# Side-chain swaps in a minibinder against a DUF3617 family protein

The target is a DUF3617 family protein from Rhodanobacteraceae.

Target sequence: MVRTTLAVLLLTASASAFAADTPANRYVDATDWPASEAGMDRFFEAEARLNVGFDKVCGDTFCEGDYSNLRPMQLRCSVDSTKGTLKQCLWTFAGSHASVNPKSGAVQVTAKTFKCKLLLAKDTPIEKFYELTSGEDPLHAKLPMANVSVYDGLPGCLN

Starting minibinder: SKEEERAIIEGIIYLYENNMEFKKFLHRNSEAMEKIIEIFLGDKPEEVLAKEAEQIAEEFLKEQQ

Structure prediction before any mutation:
Amino acid sequence: MVRTTLAVLLLTASASAFAADTPANRYVDATDWPASEAGMDRFFEAEARLNVGFDKVCGDTFCEGDYSNLRPMQLRCSVDSTKGTLKQCLWTFAGSHASVNPKSGAVQVTAKTFKCKLLLAKDTPIEKFYELTSGEDPLHAKLPMANVSVYDGLPGCLN
Amino acid sequence: SKEEERAIIEGIIYLYENNMEFKKFLHRNSEAMEKIIEIFLGDKPEEVLAKEAEQIAEEFLKEQQ
Repeated sequence: MVRTTLAVLLLTASASAFAADTPANRYVDATDWPASEAGMDRFFEAEARLNVGFDKVCGDTFCEGDYSNLRPMQLRCSVDSTKGTLKQCLWTFAGSHASVNPKSGAVQVTAKTFKCKLLLAKDTPIEKFYELTSGEDPLHAKLPMANVSVYDGLPGCLN
Repeated sequence: SKEEERAIIEGIIYLYENNMEFKKFLHRNSEAMEKIIEIFLGDKPEEVLAKEAEQIAEEFLKEQQ
């Protein structure tokens, strides 16, 4: 009785995993590719690795000047689900700048968001992008099928 | 109170920095993510930011059901 009940539950669980009755959207968020927790975990790990990379360069580059508190807020990528390739990645940053008006003496704070597109080659395989972000220097390594890095897209976006 | 407003804002920042389920929630809710950015920038009155933080928390807790 117990063995038969266990076998039926296992078979039922396996059968329910074959949902092929609804076509997926062509373009999906990278956190849903594959549509499993593994896809989400891989994407957030890649984002975390890029954030660490930015922290390593920020103090000597982008955070030296007007936006000393500049930080990455969110990476969002779209995937062509029919190819497993990245369509676009947008990396959102936020920062503020305080200045003193030289005539009035007022302290002013300017707050700004920056939405930086990664310089992805057409049809960049998401697996190759994850290989890059898992590597030793994800910010400066060349993007798949490209002569530019993630870093190369930042100066023109972050000023 | 002002202390309560600060505590709510700090709580949301803590979730943003430390909670993976909250990050997943922000991916599904771009309006909430925009409010997080506003809270980080801090260029609005604390009362407004605290109200936004409360709204985000309520939506997040609902989705954890």

All structures and binding outcomes here are computed predictions, with no measurements behind them.

## 1. L26->K + H27->Q + L41->E

In the starting design, our first baseline, L26 on helix 2 grazes the target's Q74 and R76. Its neighbor H27 nestles among target residues T31, F43, F44, Q74 and R76 and hydrogen-bonds to L75 and R76. L41, on helix 3, rests on the target's A94, G95 and A111.

Adding these swaps to the binder should make binding much weaker. The mutant has no reliable pose to inspect. Losing the well-connected histidine ring is a plausible cause, though the swaps cannot be separated.

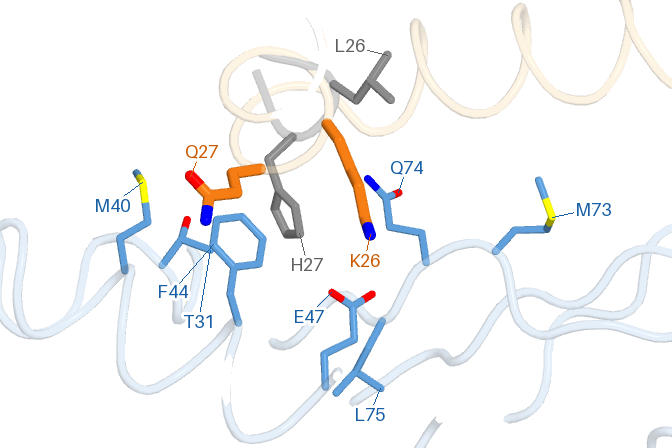
H27->Q and L26->K laid onto the baseline's pose, with old side chains gray, new ones orange and target residues, including T31, F44, Q74 and L75, blue. Only one of the repeated predictions is pictured each time, with dashes for its possible hydrogen bonds; the discussion ignores those that don't recur across predictions.

## 2. Y16->R + L26->T + I37->V

The binder's Y16, on helix 1, lies against the target's M73 and hydrogen-bonds to its backbone. I37, on helix 3, also touches M73, while L26 is peripheral.

Together, these swaps tend to worsen predicted binding. R16 keeps the hydrogen bond but loses the packing, V37 still reaches M73, and T26 only brushes the target's Q74, with which the binder's H27 loses contact. Thinner nonpolar cover around M73 may be the cost.

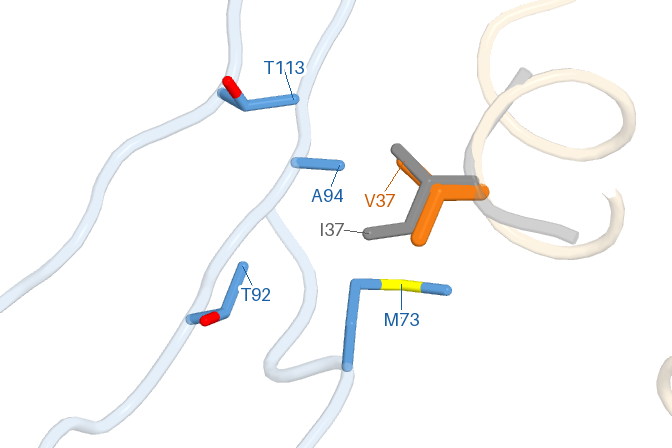
I37->V with target residues M73, T92, A94 and T113.

## 3. K24->E + L26->I + F40->L

The binder's K24, on helix 2, leans on the target's M40 and F44. F40, on helix 3, covers target residues R71, M73 and A94, and L26 makes only glancing contact.

Judged against the baseline, this mutant's predicted hold is far looser, and its placement is uncertain. A glutamate near the target's acidic D41 could be repelled, and leucine lacks phenylalanine's broad face. Either might contribute.

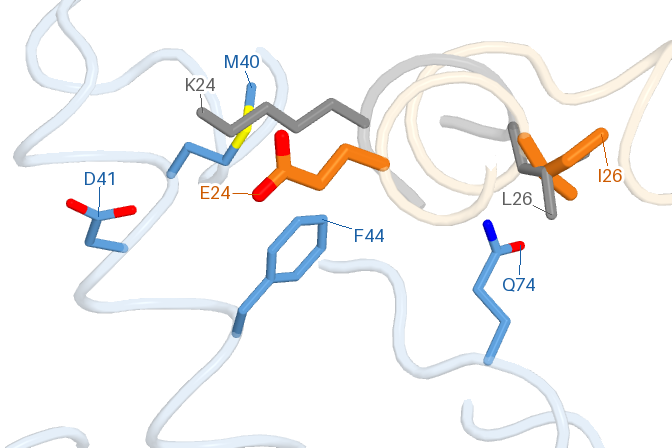
K24->E and L26->I with target residues M40, D41, F44 and Q74.

## 4. L41->M

The binder's L41 sits on the small strand residues A94, G95 and A111 of the target.

Putting methionine here should make binding about the same. M41 retains only the A111 contact, which suggests that leucine's snugger nonpolar fit contributes little.

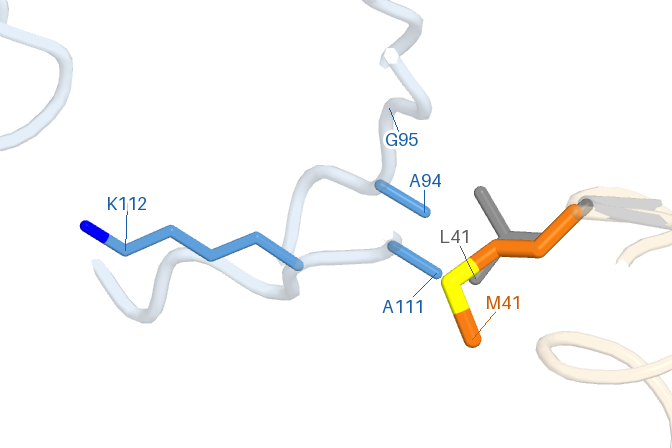
L41->M, with the old binder laid onto the new pose, beside target residues A94, G95, A111 and K112.

## 5. L41->Q

The same leucine offers the target's A94, G95 and A111 a side chain that cannot form hydrogen bonds.

Consider glutamine, which greatly improves predicted binding. Q41 still touches A94 and A111, but its side chain now hydrogen-bonds to the backbone of the target's K112, and its own backbone bonds to the target's S96. Elsewhere, binder K24 gains contact with target T31 and binder D43 with target V109, while H27 slips off target Q74.

The likely lesson is that a patch of small residues leaves backbone accessible, and an amide can pair with it where leucine and methionine cannot. This mutant becomes the baseline.

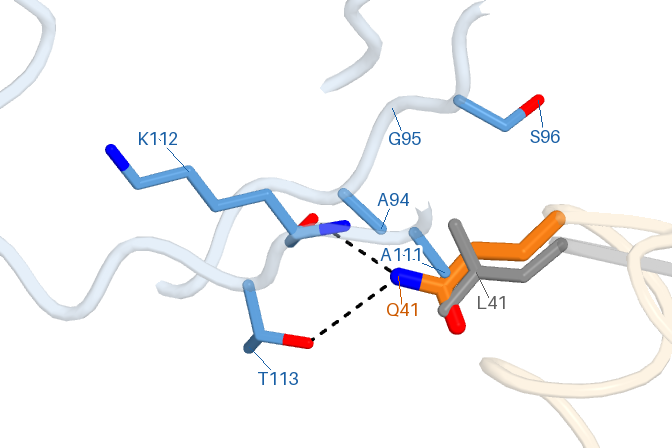
L41->Q with target residues A94, G95, S96, A111, K112 and T113.

## 6. L26->F + F40->W + Q41->D

The binder's Q41 bonds to the target's S96 and K112, F40 lies over the target's R71 and M73, and L26 remains at the rim.

This mutant's modelled grip is far looser than the baseline's, and no dependable pose emerges. Aspartate is shorter than glutamine and lacks its hydrogen-bond donor, while the two larger rings may crowd their surroundings. The blame cannot be divided.

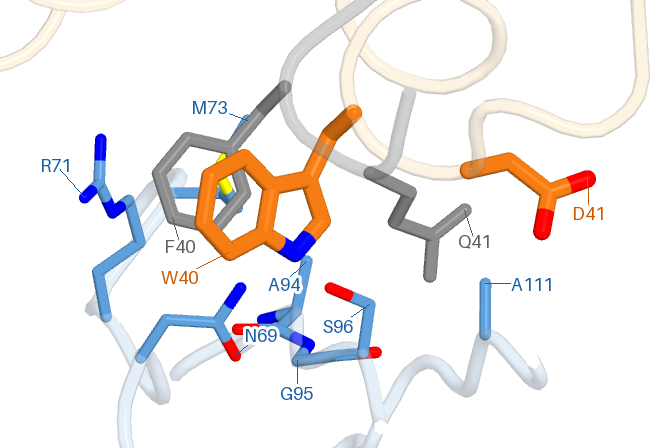
Q41->D and F40->W with target residues including R71, M73, S96 and A111.

## 7. F40->Y

The ring of the binder's F40 spans the target's R71 and M73.

Adding a hydroxyl to it should make binding essentially no different. Y40 touches the same residues, so the shared ring probably does the work. The baseline keeps F40.

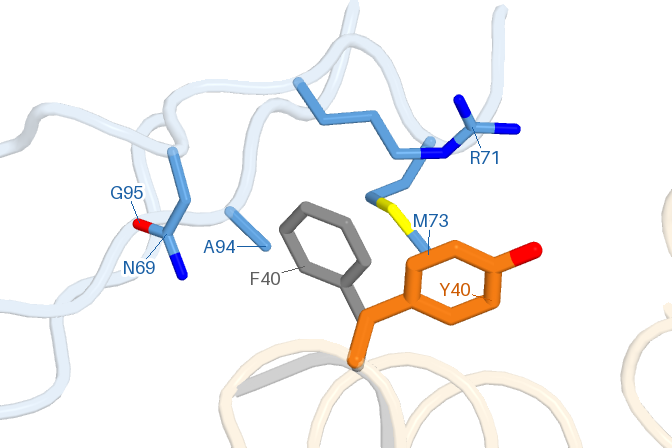
F40->Y with target residues including N69, R71 and M73.

## 8. Y16->V

The binder's Y16 both packs against the target's M73 and hydrogen-bonds to its backbone.

Consider valine, which sharply worsens predicted binding. V16 makes no lasting target contact. Helix 2 also changes partners: K23 leaves target F44, K24 trades target T31 and D32 for salt bridges to E37 and D41, and H27 gains a hydrogen bond to target R76. These gains do not compensate, suggesting that tyrosine's reach to M73 helps seat the whole binder.

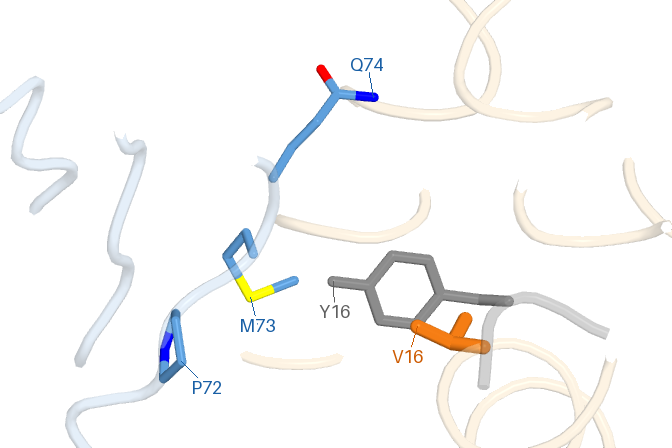
Y16->V with target residues P72, M73 and Q74.

## 9. F40->Y + D43->S + I56->V

The binder's F40 covers the target's R71 and M73. D43, in the loop after helix 3, touches the target's V109 and A111. I56, on helix 4, has no stable target contact.

Judged against the baseline, this mutant's predicted hold is firmer. Y40 keeps the ring's contacts, S43 merely skims V109 and A111, and V56 stays off the interface. Since F40->Y alone is neutral, the gain probably involves the other swaps or the combination. Removing a charge beside nonpolar residues could help, but the contacts do not settle it. All three swaps enter the baseline.

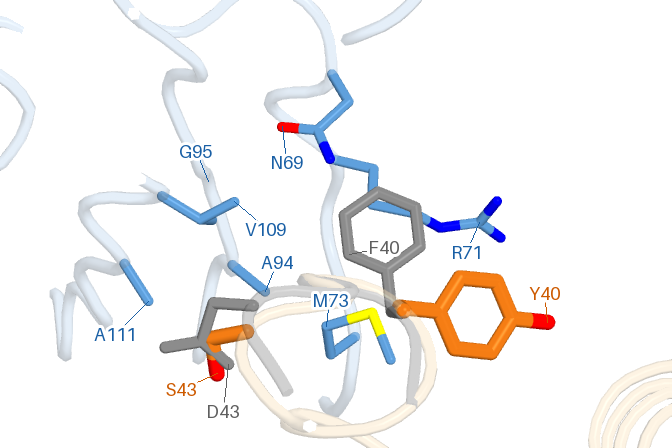
F40->Y and D43->S with target residues including R71, M73, V109 and A111.

## 10. F60->Y

The binder's F60, on helix 4, makes no sustained contact with the target.

Tyrosine here should leave binding about where it is. Y60 also stays clear of the target, which likely explains the indifference. The binder's Q41 drops a hydrogen bond that it makes to the target's G95 backbone in the current baseline, at no evident cost. F60 stays.

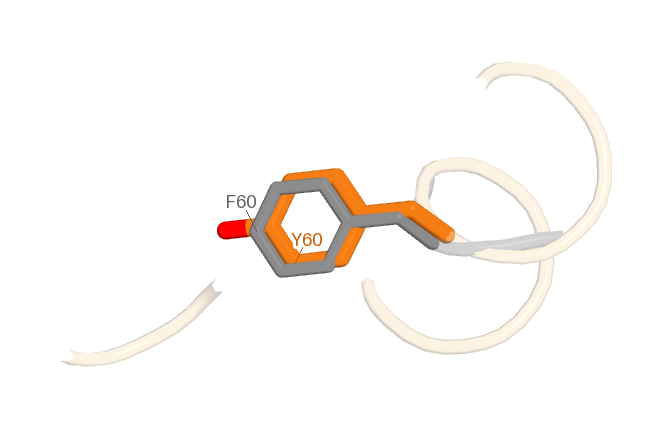
F60->Y, with no target residue close enough to be drawn.

## 11. K23->R + L26->F + Q41->R

The binder's K23, on helix 2, rests on the target's F44 and forms a salt bridge with its E47. L26 is marginal, whereas Q41 now hydrogen-bonds to target residues G95, S96, K112 and T113.

Together, these swaps tend to worsen predicted binding severely, leaving no trustworthy pose. Arginine preserves the charge at position 23, but at 41 it may be too long for glutamine's niche. The added ring at 26 is another suspect.

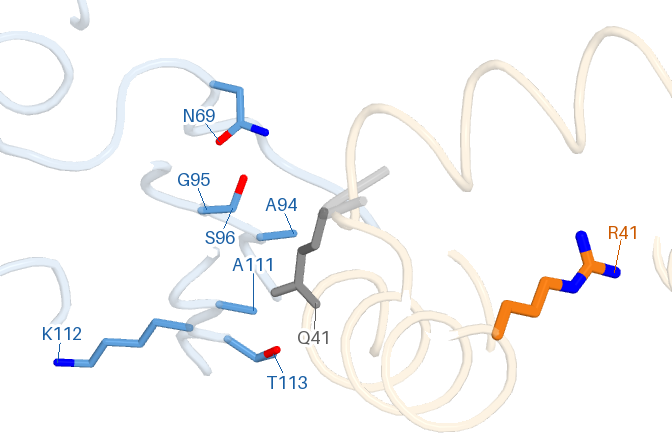
Q41->R laid onto the baseline's pose, with target residues including G95, S96, K112 and T113.

## 12. K24->L + I36->L + Y40->R

The binder's K24 touches the target's T31 and M40 and pairs with its D32. I36, on helix 3, grazes the target's M73, and Y40 covers M73 and R71.

Compared with the baseline, this mutant's computed hold is far looser. L24 adds contact with target F44 but gives up the D32 salt bridge, which the binder's R28 takes over. L36 changes little. R40 keeps its predecessor's partners but brings a positive charge close to R71, and Q41 loses target A111 and T113. Charge repulsion is a plausible contributor, although no swap is isolated.

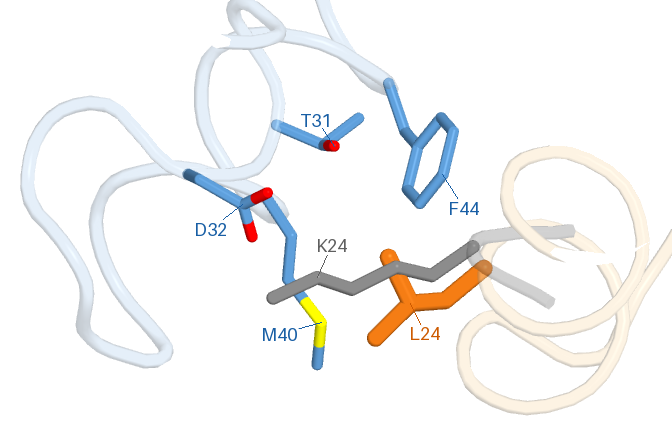
K24->L with target residues T31, D32, M40 and F44.

## 13. Y40->I

The binder's Y40 lays a flat ring across the target's R71 and M73.

Putting isoleucine in its place should make binding much weaker. I40 reaches M73 but not R71. On helix 2, M20 loses target M40, and K24 leaves target T31 and D32 for E37. Being nonpolar is apparently not enough: phenylalanine and tyrosine both present a face suited to an arginine, which a short branched side chain cannot.

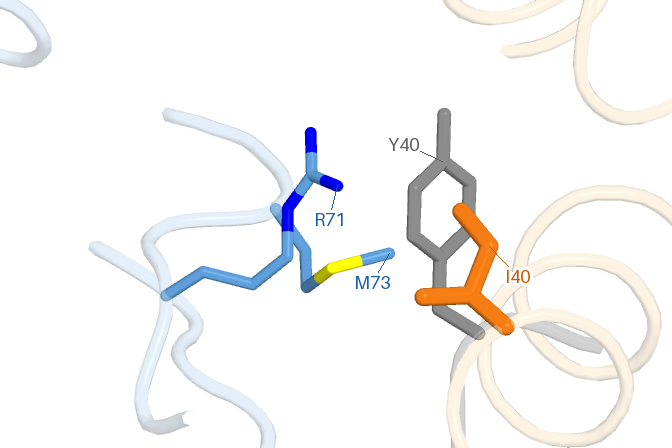
Y40->I with target residues R71 and M73.

## 14. M20->R

The binder's M20, on helix 2, lies against M40, D41 and F44 on a target helix.

Consider arginine, which tends to leave predicted binding alone. R20 still packs against M40 and F44 and forms a salt bridge with D41. Its long stem probably stands in for methionine, while the ion pair may only repay the cost of shedding water. The baseline keeps M20.

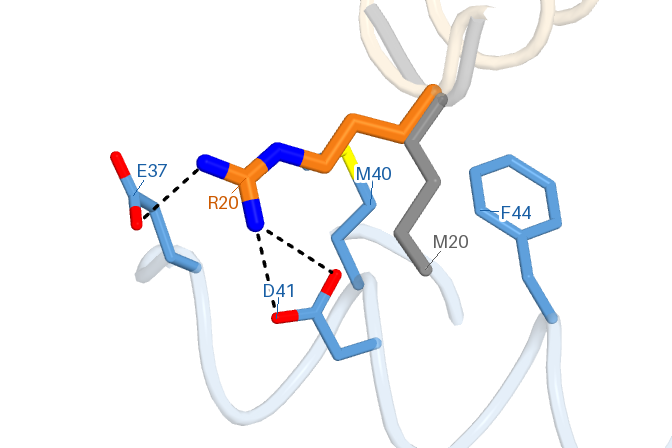
M20->R with target residues E37, M40, D41 and F44.

## 15. E17->Y

The binder's E17, on helix 1, forms a salt bridge with the target's R71 in the starting design but hardly reaches it in the baseline.

Against the baseline, the mutant's predicted hold is neither firmer nor looser. Y17 settles on R71, Y16 hydrogen-bonds to it, and Y40 bonds to the target's N69 backbone. Meanwhile K24, H27 and Q41 lose touch with target T31, D29 and T113, respectively. Gains and losses seem to cancel, and E17 stays.

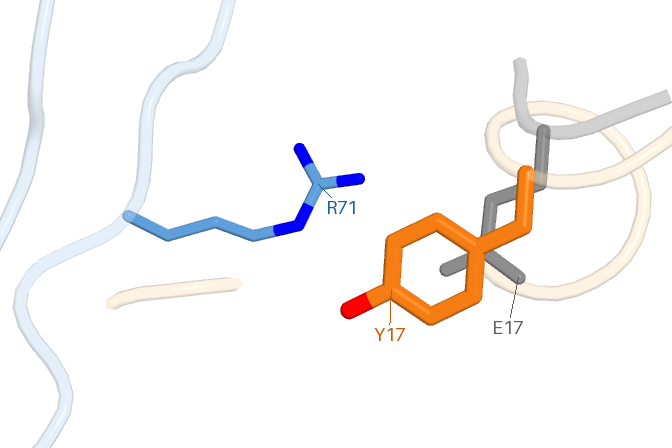
E17->Y with target residue R71.

## 16. K23->F + L26->F + Y40->L

The binder's K23 engages the target's F44 and E47, L26 skims the target's Q74 and R76, and Y40 covers its R71 and M73.

Adding these swaps should make binding much weaker. The resulting pose is too uncertain to interpret. Phenylalanine cannot keep the E47 salt bridge, and leucine removes the ring at 40, echoing Y40->I, though any of the swaps could share responsibility.

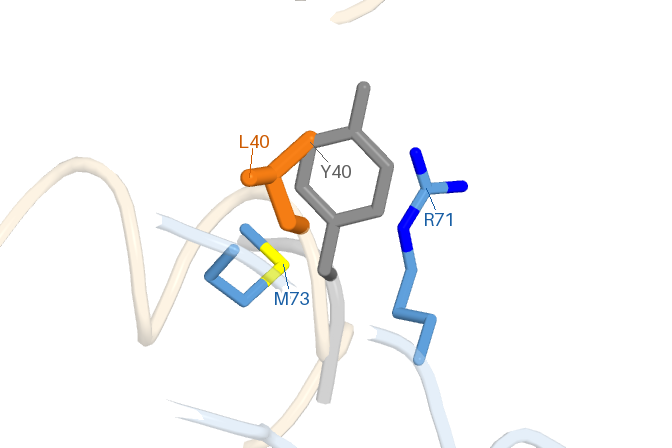
Y40->L laid onto the baseline's pose, with target residues R71 and M73.

## 17. M20->Q + L26->I + Y40->E

The binder's M20 contacts the target's M40, D41 and F44, L26 sits at the edge, and Y40 rests on the target's R71 and M73.

Consider this combination, which worsens predicted binding drastically and yields no credible pose. Glutamate might seem a natural partner for R71, but it removes the ring and puts a charge beside nonpolar M73. That may be costly, although the other swaps are not tested alone.

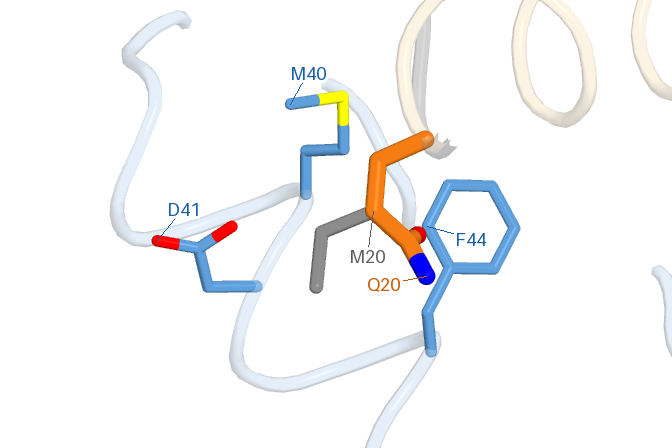
M20->Q laid onto the baseline's pose, with target residues M40, D41 and F44.

## What the target wants

The best design is mutant 9, carrying F40->Y + L41->Q + D43->S + I56->V. It is predicted to bind far better than the start, with a confidently modelled interface.

Final sequence: SKEEERAIIEGIIYLYENNMEFKKFLHRNSEAMEKIIEIYQGSKPEEVLAKEAEQVAEEFLKEQQ

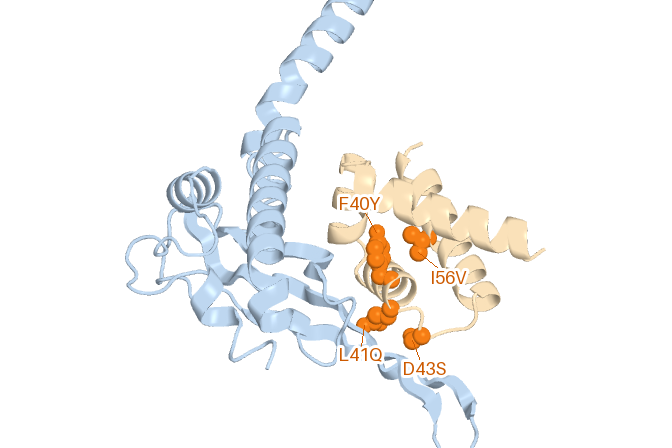
The final complex, with the target pale blue, the binder pale orange and side chains that differ from the start as orange spheres.

The predictions most clearly favor three binder features. Position 41 prefers glutamine, whose neutral amide can hydrogen-bond to the target's strands around K112. Position 40 wants phenylalanine or tyrosine across the target's R71 and M73. Position 16 favors tyrosine, which reaches both the side chain and backbone of M73, a target residue also covered by the binder's M33 and I37.

On helix 2, the models support keeping H27 in its niche by the target's F43, F44 and R76, and lysines at 23 and 24 opposite the target's E47 and D32, though none is tested alone. Position 20 accepts methionine or arginine against the target's M40 and F44.

The predictions argue against short branched residues at 16 and 40. Charges at 40 or 41 also fare badly, but appear only in combined swaps. L26 deserves caution despite its slight contact: every mutant that replaces it scores worse, always with other swaps present. Finally, an extra salt bridge or hydrogen bond need not improve predicted binding, especially when established contacts are lost in exchange.